Side-chain substitutions in a minibinder against a DUF7426 family protein

A binder to this site on the DUF7426 family protein of Brachybacterium massiliense faced a problem of mixed chemistry. The largely helical surface offered leucines, valines and aromatic rings, which could be buried away from water. Among them lay threonines, glutamate, lysines and arginines, whose polar groups are costly to bury without a partner. No assay was performed, and all the structures and effects on binding described here were predicted by a model.

Target sequence: MKDLSAFAADTLDINLGRGRKVSIDPPSAADGAKLAALVTLGAAVATNDVNDGVNAIAQNLLKDLDTEGLHRLAVGDAYDTMLEQGWPGKDVETVCTYATYYWTFGEDTADQILESREKGPRGKLRRRGRN

Starting binder sequence: MSEERFIRFVRELFDRLDEDDQRIVREAFLDYIEGNLTFEEAIEEVRERMNEESAESARQVFFLLYFALFSPEGERAVYEWARR

Folding the sequences together gives this model.
Amino acid sequence: MKDLSAFAADTLDINLGRGRKVSIDPPSAADGAKLAALVTLGAAVATNDVNDGVNAIAQNLLKDLDTEGLHRLAVGDAYDTMLEQGWPGKDVETVCTYATYYWTFGEDTADQILESREKGPRGKLRRRGRN
Amino acid sequence: MSEERFIRFVRELFDRLDEDDQRIVREAFLDYIEGNLTFEEAIEEVRERMNEESAESARQVFFLLYFALFSPEGERAVYEWARR
């Protein structure tokens, strides 16, 4: 039997402090594709660059998507864990938003985006990404 | 310049809303991006303040704007639009 466990996708482990820790499984291939499609649609909206393919995807994805479904794409069953433990809604949303960045762009990019949004114009240094 | 950055699909959904409903959507989304409401709270506020057909259009606009925030260009455009 061939052992490939070292190549398996890792969980995303998040610690918000104050005992709020959660482990998020990688999304399924289907859920990951939906998440990527939604992020791509958002970029098209922002740049006024939409074609018939993007429009068809948007109609299918938005028709049945609610807030719970949105969060479950990013964090799967961890959504239920956070709710059962009584996490504040803002903490649940922070985790879901970060996970969306993470699964779509990877850790380095997600961390850079999060850092840029936390640093204001008041002299805080922006971390430079690696080349 | 920011209004001209939204695609026709988003504008069609938004234009189905009357001016009062458009203001509700903008105010609720601004509250979301400024951290005063979660995304879920903002959606529910919109649903409570308009009829079901308008609320469905507003929901689709909300989701499109949420995902637009995932790019630097989108974040800037949405913020400029919301703060008008």
């Amino acid at each position: 039997m061939k052992d490939l466990s070292a190549f398996a996708a890792d969980t995303l482990d998040i610690n918000l402090g104050r005992g709020r820790k959660v482990s998020i499984d990688p999304p399924s291939a289907a859920d990951g594709a939906k998440l990527a499609a939604l992020v791509t649609l958002g970029a098209a909206v922002a740049t006024n660059d939409v074609n018939d393919g993007v429009n068809a995807i948007a109609q299918n994805l938005l028709k049945d998507l609610d807030t719970e479904g949105l969060h479950r794409l990013a964090v799967g069953d961890a959504y239920d864990t956070m709710l059962e433990q009584g996490w504040p809604g803002k903490d649940v949303e922070t985790v879901c938003t970060y996970a969306t960045y993470y699964w779509t762009f990877g850790e380095d990019t997600a961390d850079q985006i999060l850092e840029s949004r936390e640093k204001g114009p008041r002299g805080k240094l922006r971390r430079r990404g690696r080349n | 310049m920011s209004e001209e950055r939204f695609i026709r699909f988003v504008r069609e959904l938004f234009d189905r809303l009357d001016e009062d409903d458009q203001r509700i959507v903008r105010e609720a989304f601004l509250d979301y991006i400024e951290g005063n409401l979660t995304f879920e709270e903002a959606i529910e506020e919109v649903r409570e303040r308009m009829n079901e057909e308008s609320a469905e259009s507003a929901r689709q606009v909300f989701f499109l704007l949420y995902f637009a925030l995932f790019s630097p260009e989108g974040e800037r455009a949405v913020y400029e639009w919301a703060r008008r």

The 84-residue binder initially laid its fourth helix across the site, with Phe63, Leu64, Tyr66, Phe67 and Phe70 facing the target. Its N-terminal segment lay near target Val45, and its second and third helices approached target Glu93. Each variant was made from the best design so far, called the baseline, and compared with it. Substitutions, always in the binder, came in threes, so their individual effects could only be inferred.

With I7L/F9Y/A82V, the modelled complex seemed more tightly bound. Binder Ile7 had rested against target Val45 and Val50, whereas leucine formed a backbone-to-backbone hydrogen bond with Val45. At position 9, a glancing phenylalanine became a tyrosine seated against target Ala58 and Gln59, a partly polar setting that plausibly suited its hydroxyl. Position 82 stayed clear of the target. This variant became the baseline.

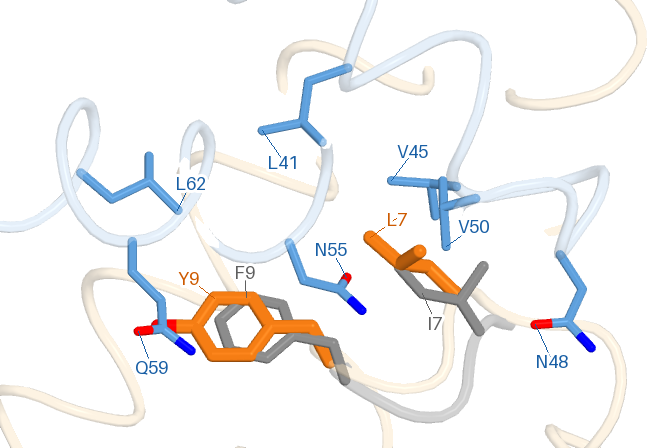
I7L and F9Y near target Val45, Val50 and Gln59, with old side chains in gray, new ones in orange and target residues in blue. The close-ups each come from a single predicted structure, whose polar contacts are dashed; the text counts only contacts that most of the models share.

F39W/F67N/E73D was predicted to be very harmful to binding. No reliable arrangement of the complex emerged, so the new contacts could not be read. Binder Phe67 had lain against target Leu38, Val39 and Leu70, a nonpolar patch with little to offer an asparagine amide. Tryptophan might also have crowded target Leu70, which binder Phe39 had touched. The baseline stood.

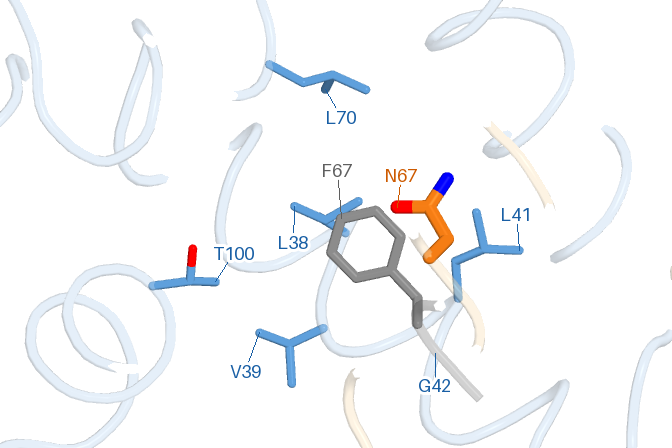
F67N with target Leu38, Val39 and Leu70.

Y9F/F67L/E73A was expected to make the binder much less potent, and was discarded. Leucine at 67 reached target Leu38 but no longer Val39 or Leu70, suggesting that this patch needed the breadth of a ring as well as hydrophobicity. Binder Phe39 also lost target Leu70. Phe9 lay against target Asn55 and Gln59, and position 73 remained peripheral.

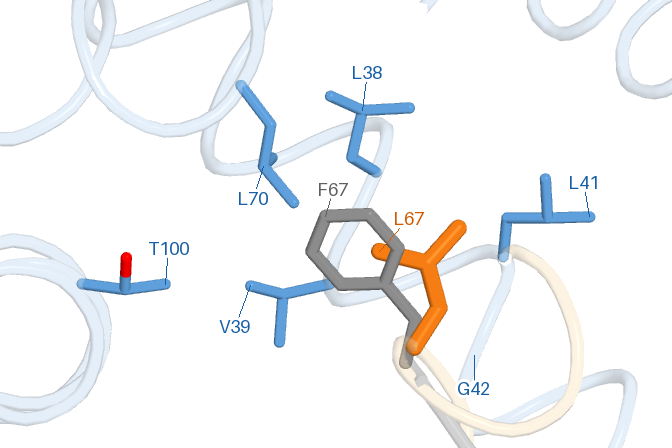
F67L with target Leu38, Val39 and Leu70.

E40D/L69V/F70M sharply lowered predicted affinity and was set aside. The contacts offered little explanation: binder Asp40 still met target Thr67, Met70 still met target Thr100 and Tyr101, and Val69 gained a backbone hydrogen bond to target Arg117. A flexible methionine may have filled the space less well than a rigid ring.

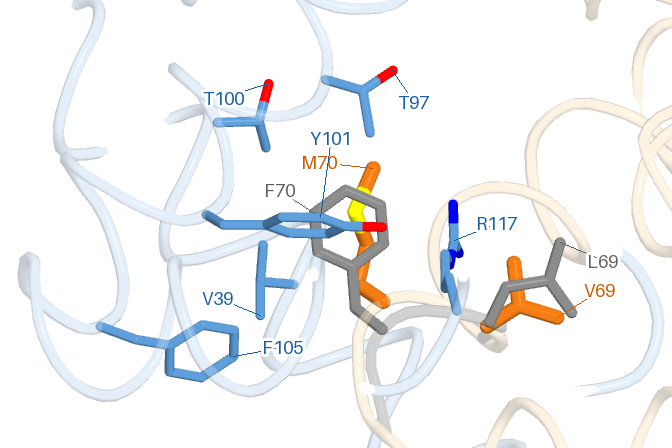
F70M and L69V near target Thr100, Tyr101 and Arg117.

The variant F6Y/E34V/G74N was classed by prediction as strongly affinity-reducing, and was dropped. Binder Phe6 had lain against target Val45, which tyrosine only grazed, and binder Ala68 lost the same valine. New contacts from binder Val34 to target Leu125 and from Asn74 to target Ala46 apparently did not compensate.

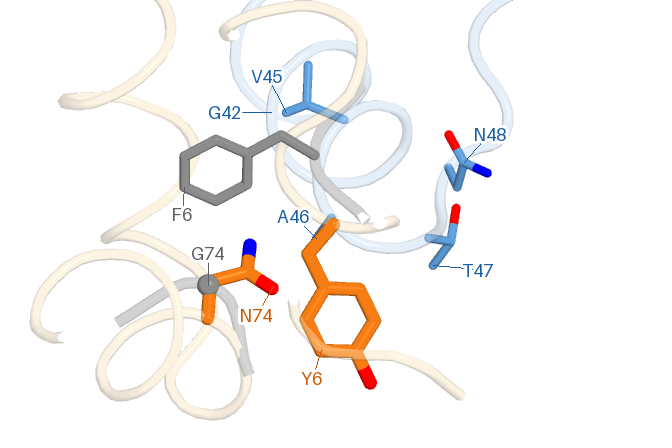
F6Y and G74N near target Val45, Ala46 and Asn48, with the old binder laid onto the new pose.

With F39L/I43V/R59K, the computed complex appeared more tightly bound. Binder Leu39 gave up the ring's contact with target Leu70 but preserved the backbone hydrogen bond to target Glu93. Lys59 bonded to the backbone of target Leu65, where arginine had also reached Leu62, and position 43 still only brushed target Thr67. Binder Phe63 gained contact with that threonine, so the smaller side chains may have let their neighbours settle. All three substitutions entered the baseline.

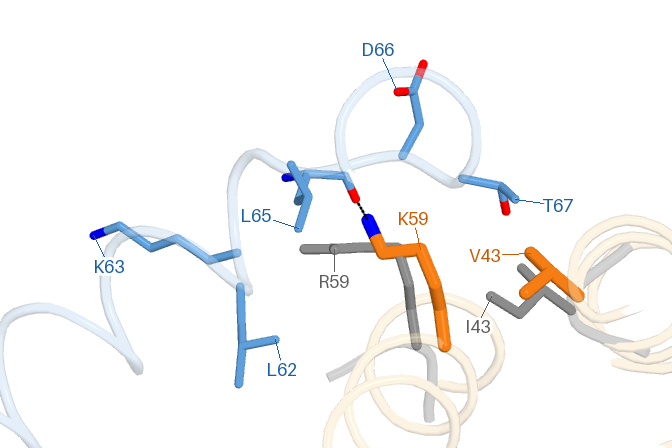
R59K and I43V near target Leu62, Leu65 and Thr67.

For predicted binding, I33T/E56Q/L69E was essentially inconsequential. Binder Glu69 formed salt bridges with target Arg117 and Arg122, which leucine could not do, and Gln56 gained a hydrogen bond to the backbone of target Lys63. Thr33 kept the contact with target Leu125, while binder Phe6 lost target Val45. The new polar bonds may merely have repaid the cost of shedding water. The baseline was unchanged.

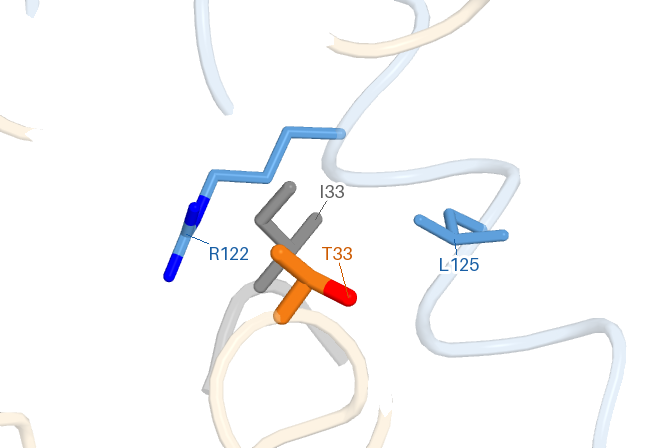
I33T with target Arg122 and Leu125.

A68N/L69N/S71H was expected to leave the binder less potent, and was not kept. Binder Ala68 had fitted against target Gly42 and Val45. Asparagine exchanged that nonpolar fit for a hydrogen bond to the Gly42 backbone, perhaps a poor trade so close to the target helix. Binder His71 gained contact with target Ala43 and Ala46, while Asn69 only skimmed target Arg117.

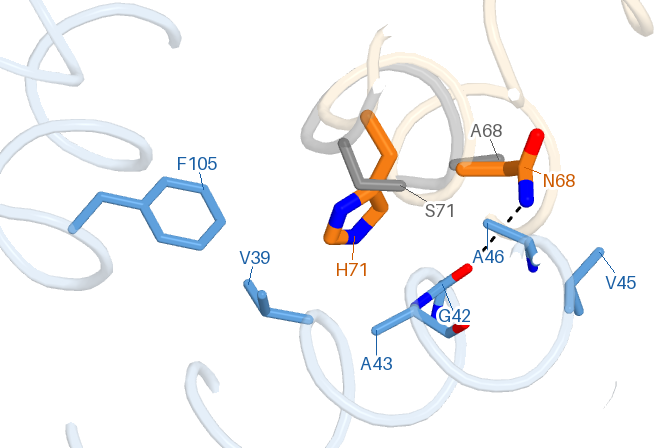
A68N and S71H near target Gly42, Ala43, Val45 and Ala46.

T38V/F70Y/Y79M lowered computed affinity and was also left behind. Binder Phe70 had sat among target Val39, Thr97, Thr100 and Tyr101. Tyrosine reached toward target Ile113 and hydrogen-bonded to Arg117 but lost Val39 and Thr100, as though its hydroxyl had drawn the ring from its seat. Binder Val38 and Met79 added contacts with target Glu93 and Arg122, respectively.

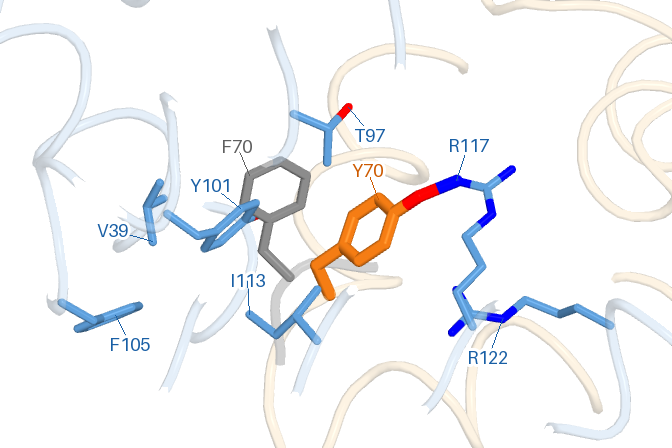
F70Y with target Val39, Tyr101, Ile113 and Arg117.

Y32E/I33Q/F63V was predicted to be strongly affinity-reducing. The complex could not be modelled with confidence, and the baseline remained. Binder Tyr32 had lain against target Glu93 and Arg122, and a glutamate there risked repulsion from Glu93. Glutamine removed a nonpolar partner for target Leu125. Valine may have been too short to cover target Leu62 and Leu65, part of the surface beneath binder Phe63.

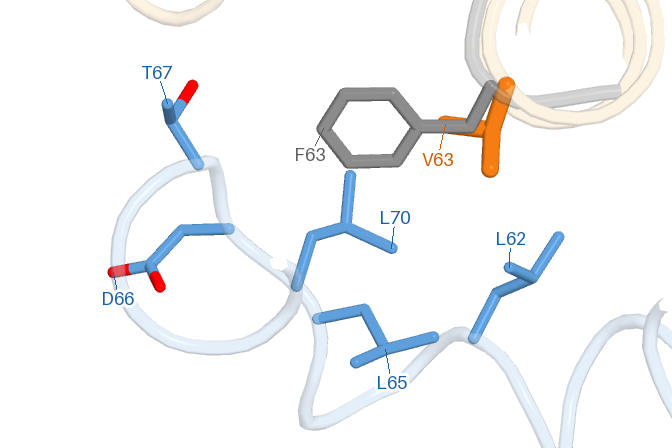
F63V with target Leu62, Leu65 and Leu70.

With Y9F/G35E/A68Q, the modelled complex seemed more loosely bound, and the variant was discarded. Without its hydroxyl, binder residue 9 moved from target Gln59 to Val45 and Val50. Glu35 formed a salt bridge with target Lys90, and Gln68 retained alanine's contacts. However, binder Phe63 lost target Thr67 and Phe70 lost target Thr97, hinting that the longer side chain at 68 had disturbed the seating of the fourth helix.

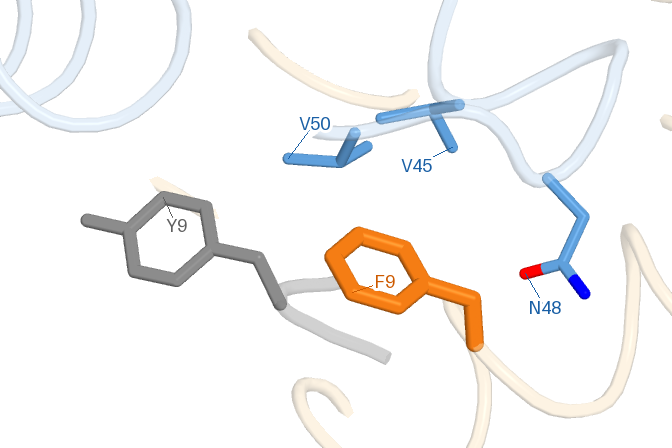
Y9F near target Val45, Asn48 and Val50, with the old binder laid onto the new pose.

R5K/Y32I/R83E was computed to be harmful to binding and was not adopted. Binder positions 5 and 83 were marginal both before and after. The clearest change was at 32, where isoleucine lost tyrosine's contacts with target Glu93 and Arg122, including the backbone hydrogen bond. A short aliphatic group was probably ill suited to spanning these charged residues.

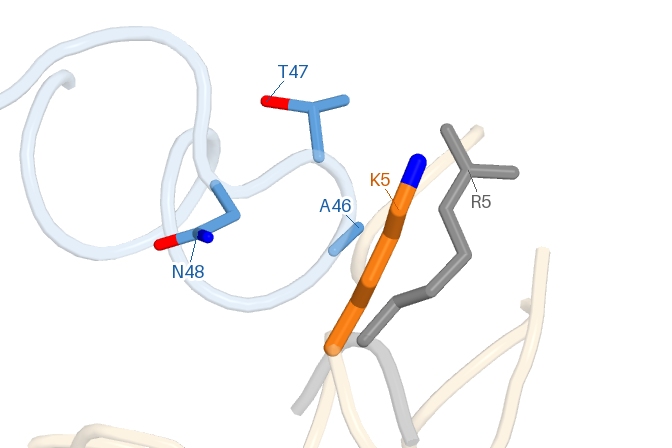
R5K near target Ala46, Thr47 and Asn48.

F6Y/Q60R/Y66V was expected to render the binder far less potent, and was dropped. Binder Tyr66 had both covered target Leu70 and hydrogen-bonded to target Thr97, and valine did neither. Binder Phe63 also lost target Leu62 and Thr67. Arg60 preserved glutamine's contact with target Leu62, while Tyr6 shifted from target Val45 to Ala46 and Thr47.

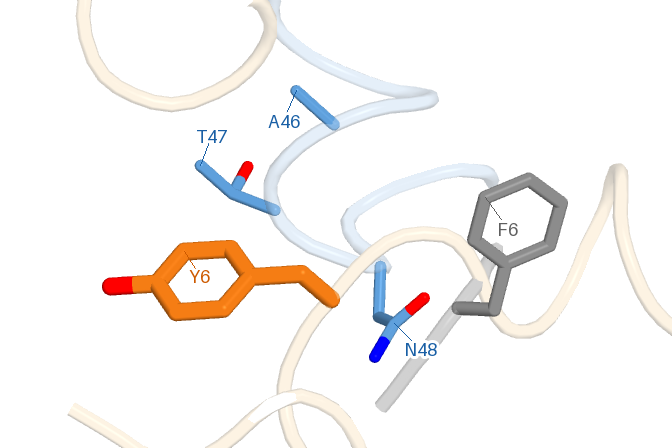
F6Y near target Ala46, Thr47 and Asn48, with the old binder laid onto the new pose.

V43Y/Y66F/R83Y greatly lowered predicted affinity, leaving the baseline in place. Binder Phe66 still covered target Leu70 but could not bond to Thr97, again pointing to the value of the hydroxyl. Yet the bulky Tyr43, now against target Thr67, could also have contributed: the binder shifted, and its Phe63 and Leu64 both lost target Leu62. Tyr83 found no lasting partner.

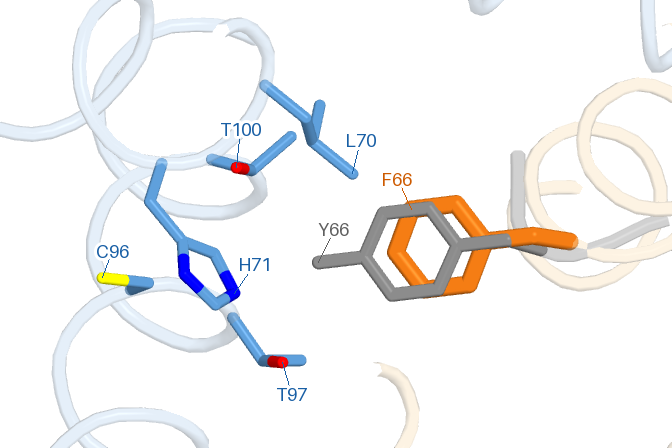
Y66F with target Leu70, Thr97 and Thr100.

The prediction for Y32W/E34D/E75R placed it among the strongly affinity-reducing variants, and it was set aside. Binder Trp32 hydrogen-bonded to target Glu93 but lost Arg122, and Asp34 had no persistent contact. Arg75 came against target Arg117, bringing like charges together. Binder Phe70 also traded target Thr97 for Phe105. Either the altered ring at 32 or the repulsion could have been responsible.

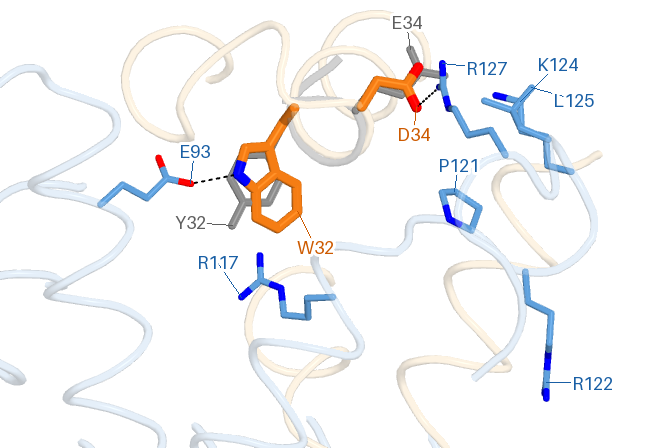
Y32W and E34D near target Glu93, Arg122 and Leu125.

With I33D/E34Q/G35Y, the predicted complex looked more loosely bound, so the baseline stood. Binder Asp33 made a backbone hydrogen bond to target Arg122 in place of isoleucine's contact with Leu125. Gln34 remained marginal, and Tyr35 found no stable contact. These contacts explained little, although replacing a loop glycine may have strained the backbone.

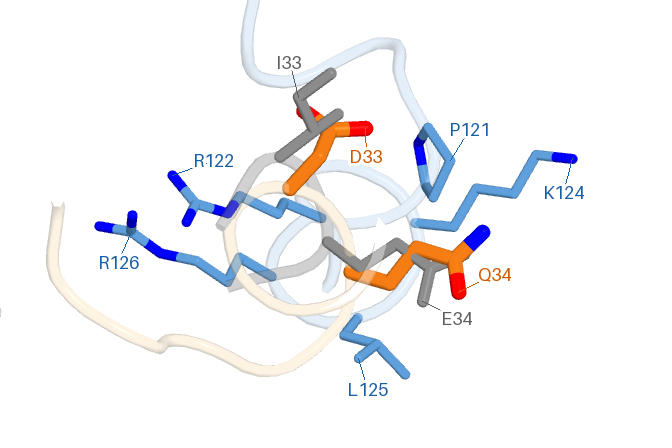
I33D and E34Q near target Arg122, Leu125 and Arg126.

Y9W/E40Q/F63L was harmful to modelled binding and was not retained. Binder Leu63 kept target Leu62 and Leu65 but relinquished Asp66, Thr67 and Leu70, and binder Leu64 lost target Leu62. Trp9 added target Leu41 to its contact with Gln59, while Gln40 stayed against target Thr67. Looser packing around target Leu62 was one possible cause.

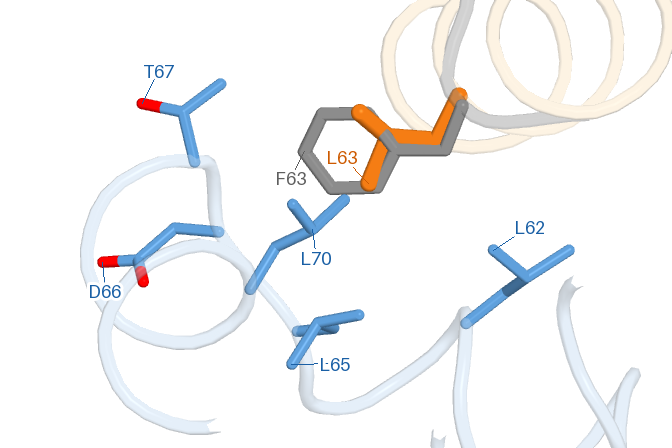
F63L with target Leu62, Leu65, Thr67 and Leu70.

R5E/R8E/L37M was predicted to make the binder much less potent, and was discarded. Binder Arg5 and Arg8 had made only light contact around target Asn48, and the glutamates made none that lasted. Met37 remained at the fringe of target Glu93. The binder shifted and its Phe63 lost target Leu62, suggesting that reversing the two charges had displaced the N-terminal segment.

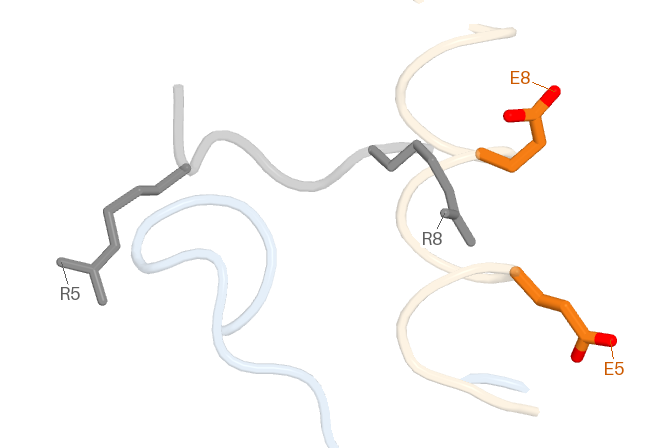
R5E and R8E, with the old binder laid onto the new pose and no target residue close enough to be drawn.

F6D/I33L/F63I raised predicted affinity and became the baseline. Binder Asp6 gave up target Val45, but Arg5 and Leu7 gained backbone hydrogen bonds to target Asn48, and Tyr9 reached target Val50. Leu33 traded target Leu125 for a backbone hydrogen bond to Arg122. Ile63 touched the same target leucines as Leu63 had, so its contacts alone did not explain the different outcome. The gain may have come from the resettled N-terminal segment, or from isoleucine's shape, since binder Leu64 now retained target Leu62.

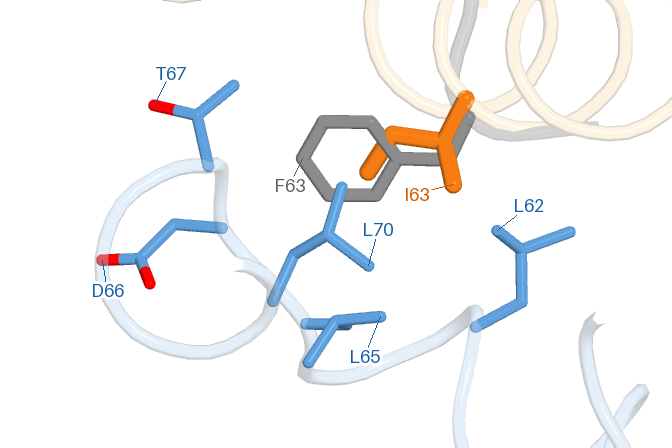
F63I with target Leu62, Leu65 and Leu70.

This last variant was the best overall, with a confidently modelled interface and far better predicted binding than the start. It carried F6D/I7L/F9Y/I33L/F39L/I43V/R59K/F63I/A82V.

Final binder sequence: MSEERDLRYVRELFDRLDEDDQRIVREAFLDYLEGNLTLEEAVEEVRERMNEESAESAKQVFILLYFALFSPEGERAVYEWVRR

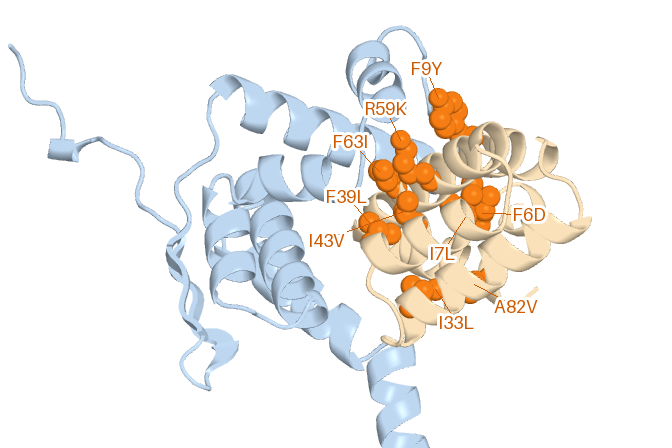
The whole final complex, with the target in pale blue, the binder in pale orange and side chains that differ from the start as orange spheres.

Taken together, the predictions favored an interface carried by the binder's fourth helix. They favored phenylalanine at 67 for target Leu38, Val39 and Leu70, phenylalanine at 70 for target Val39, Thr100 and Tyr101, and tyrosine at 66 to cover target Leu70 while bonding to Thr97. Target Leu62 and Leu65 were served by isoleucine at 63 without need of a ring, supported by leucine at 64 and by lysine at 59 bonding to the target backbone.

Around this core, the predictions favored tyrosine at 9 beside target Gln59, tyrosine at 32 between target Glu93 and Arg122, and leucine at 39 with its backbone bonded to target Glu93. The best design also kept its arginines at 5 and 8, with the N-terminal backbone bonded to target Asn48. Changes to avoid, although none was tested alone, included replacing the rings at 32, 66, 67 or 70, placing tyrosine at 6, enlarging Ala68 or Gly35, and making 5 and 8 acidic. New salt bridges at the rim brought no predicted gain in the variants that formed them.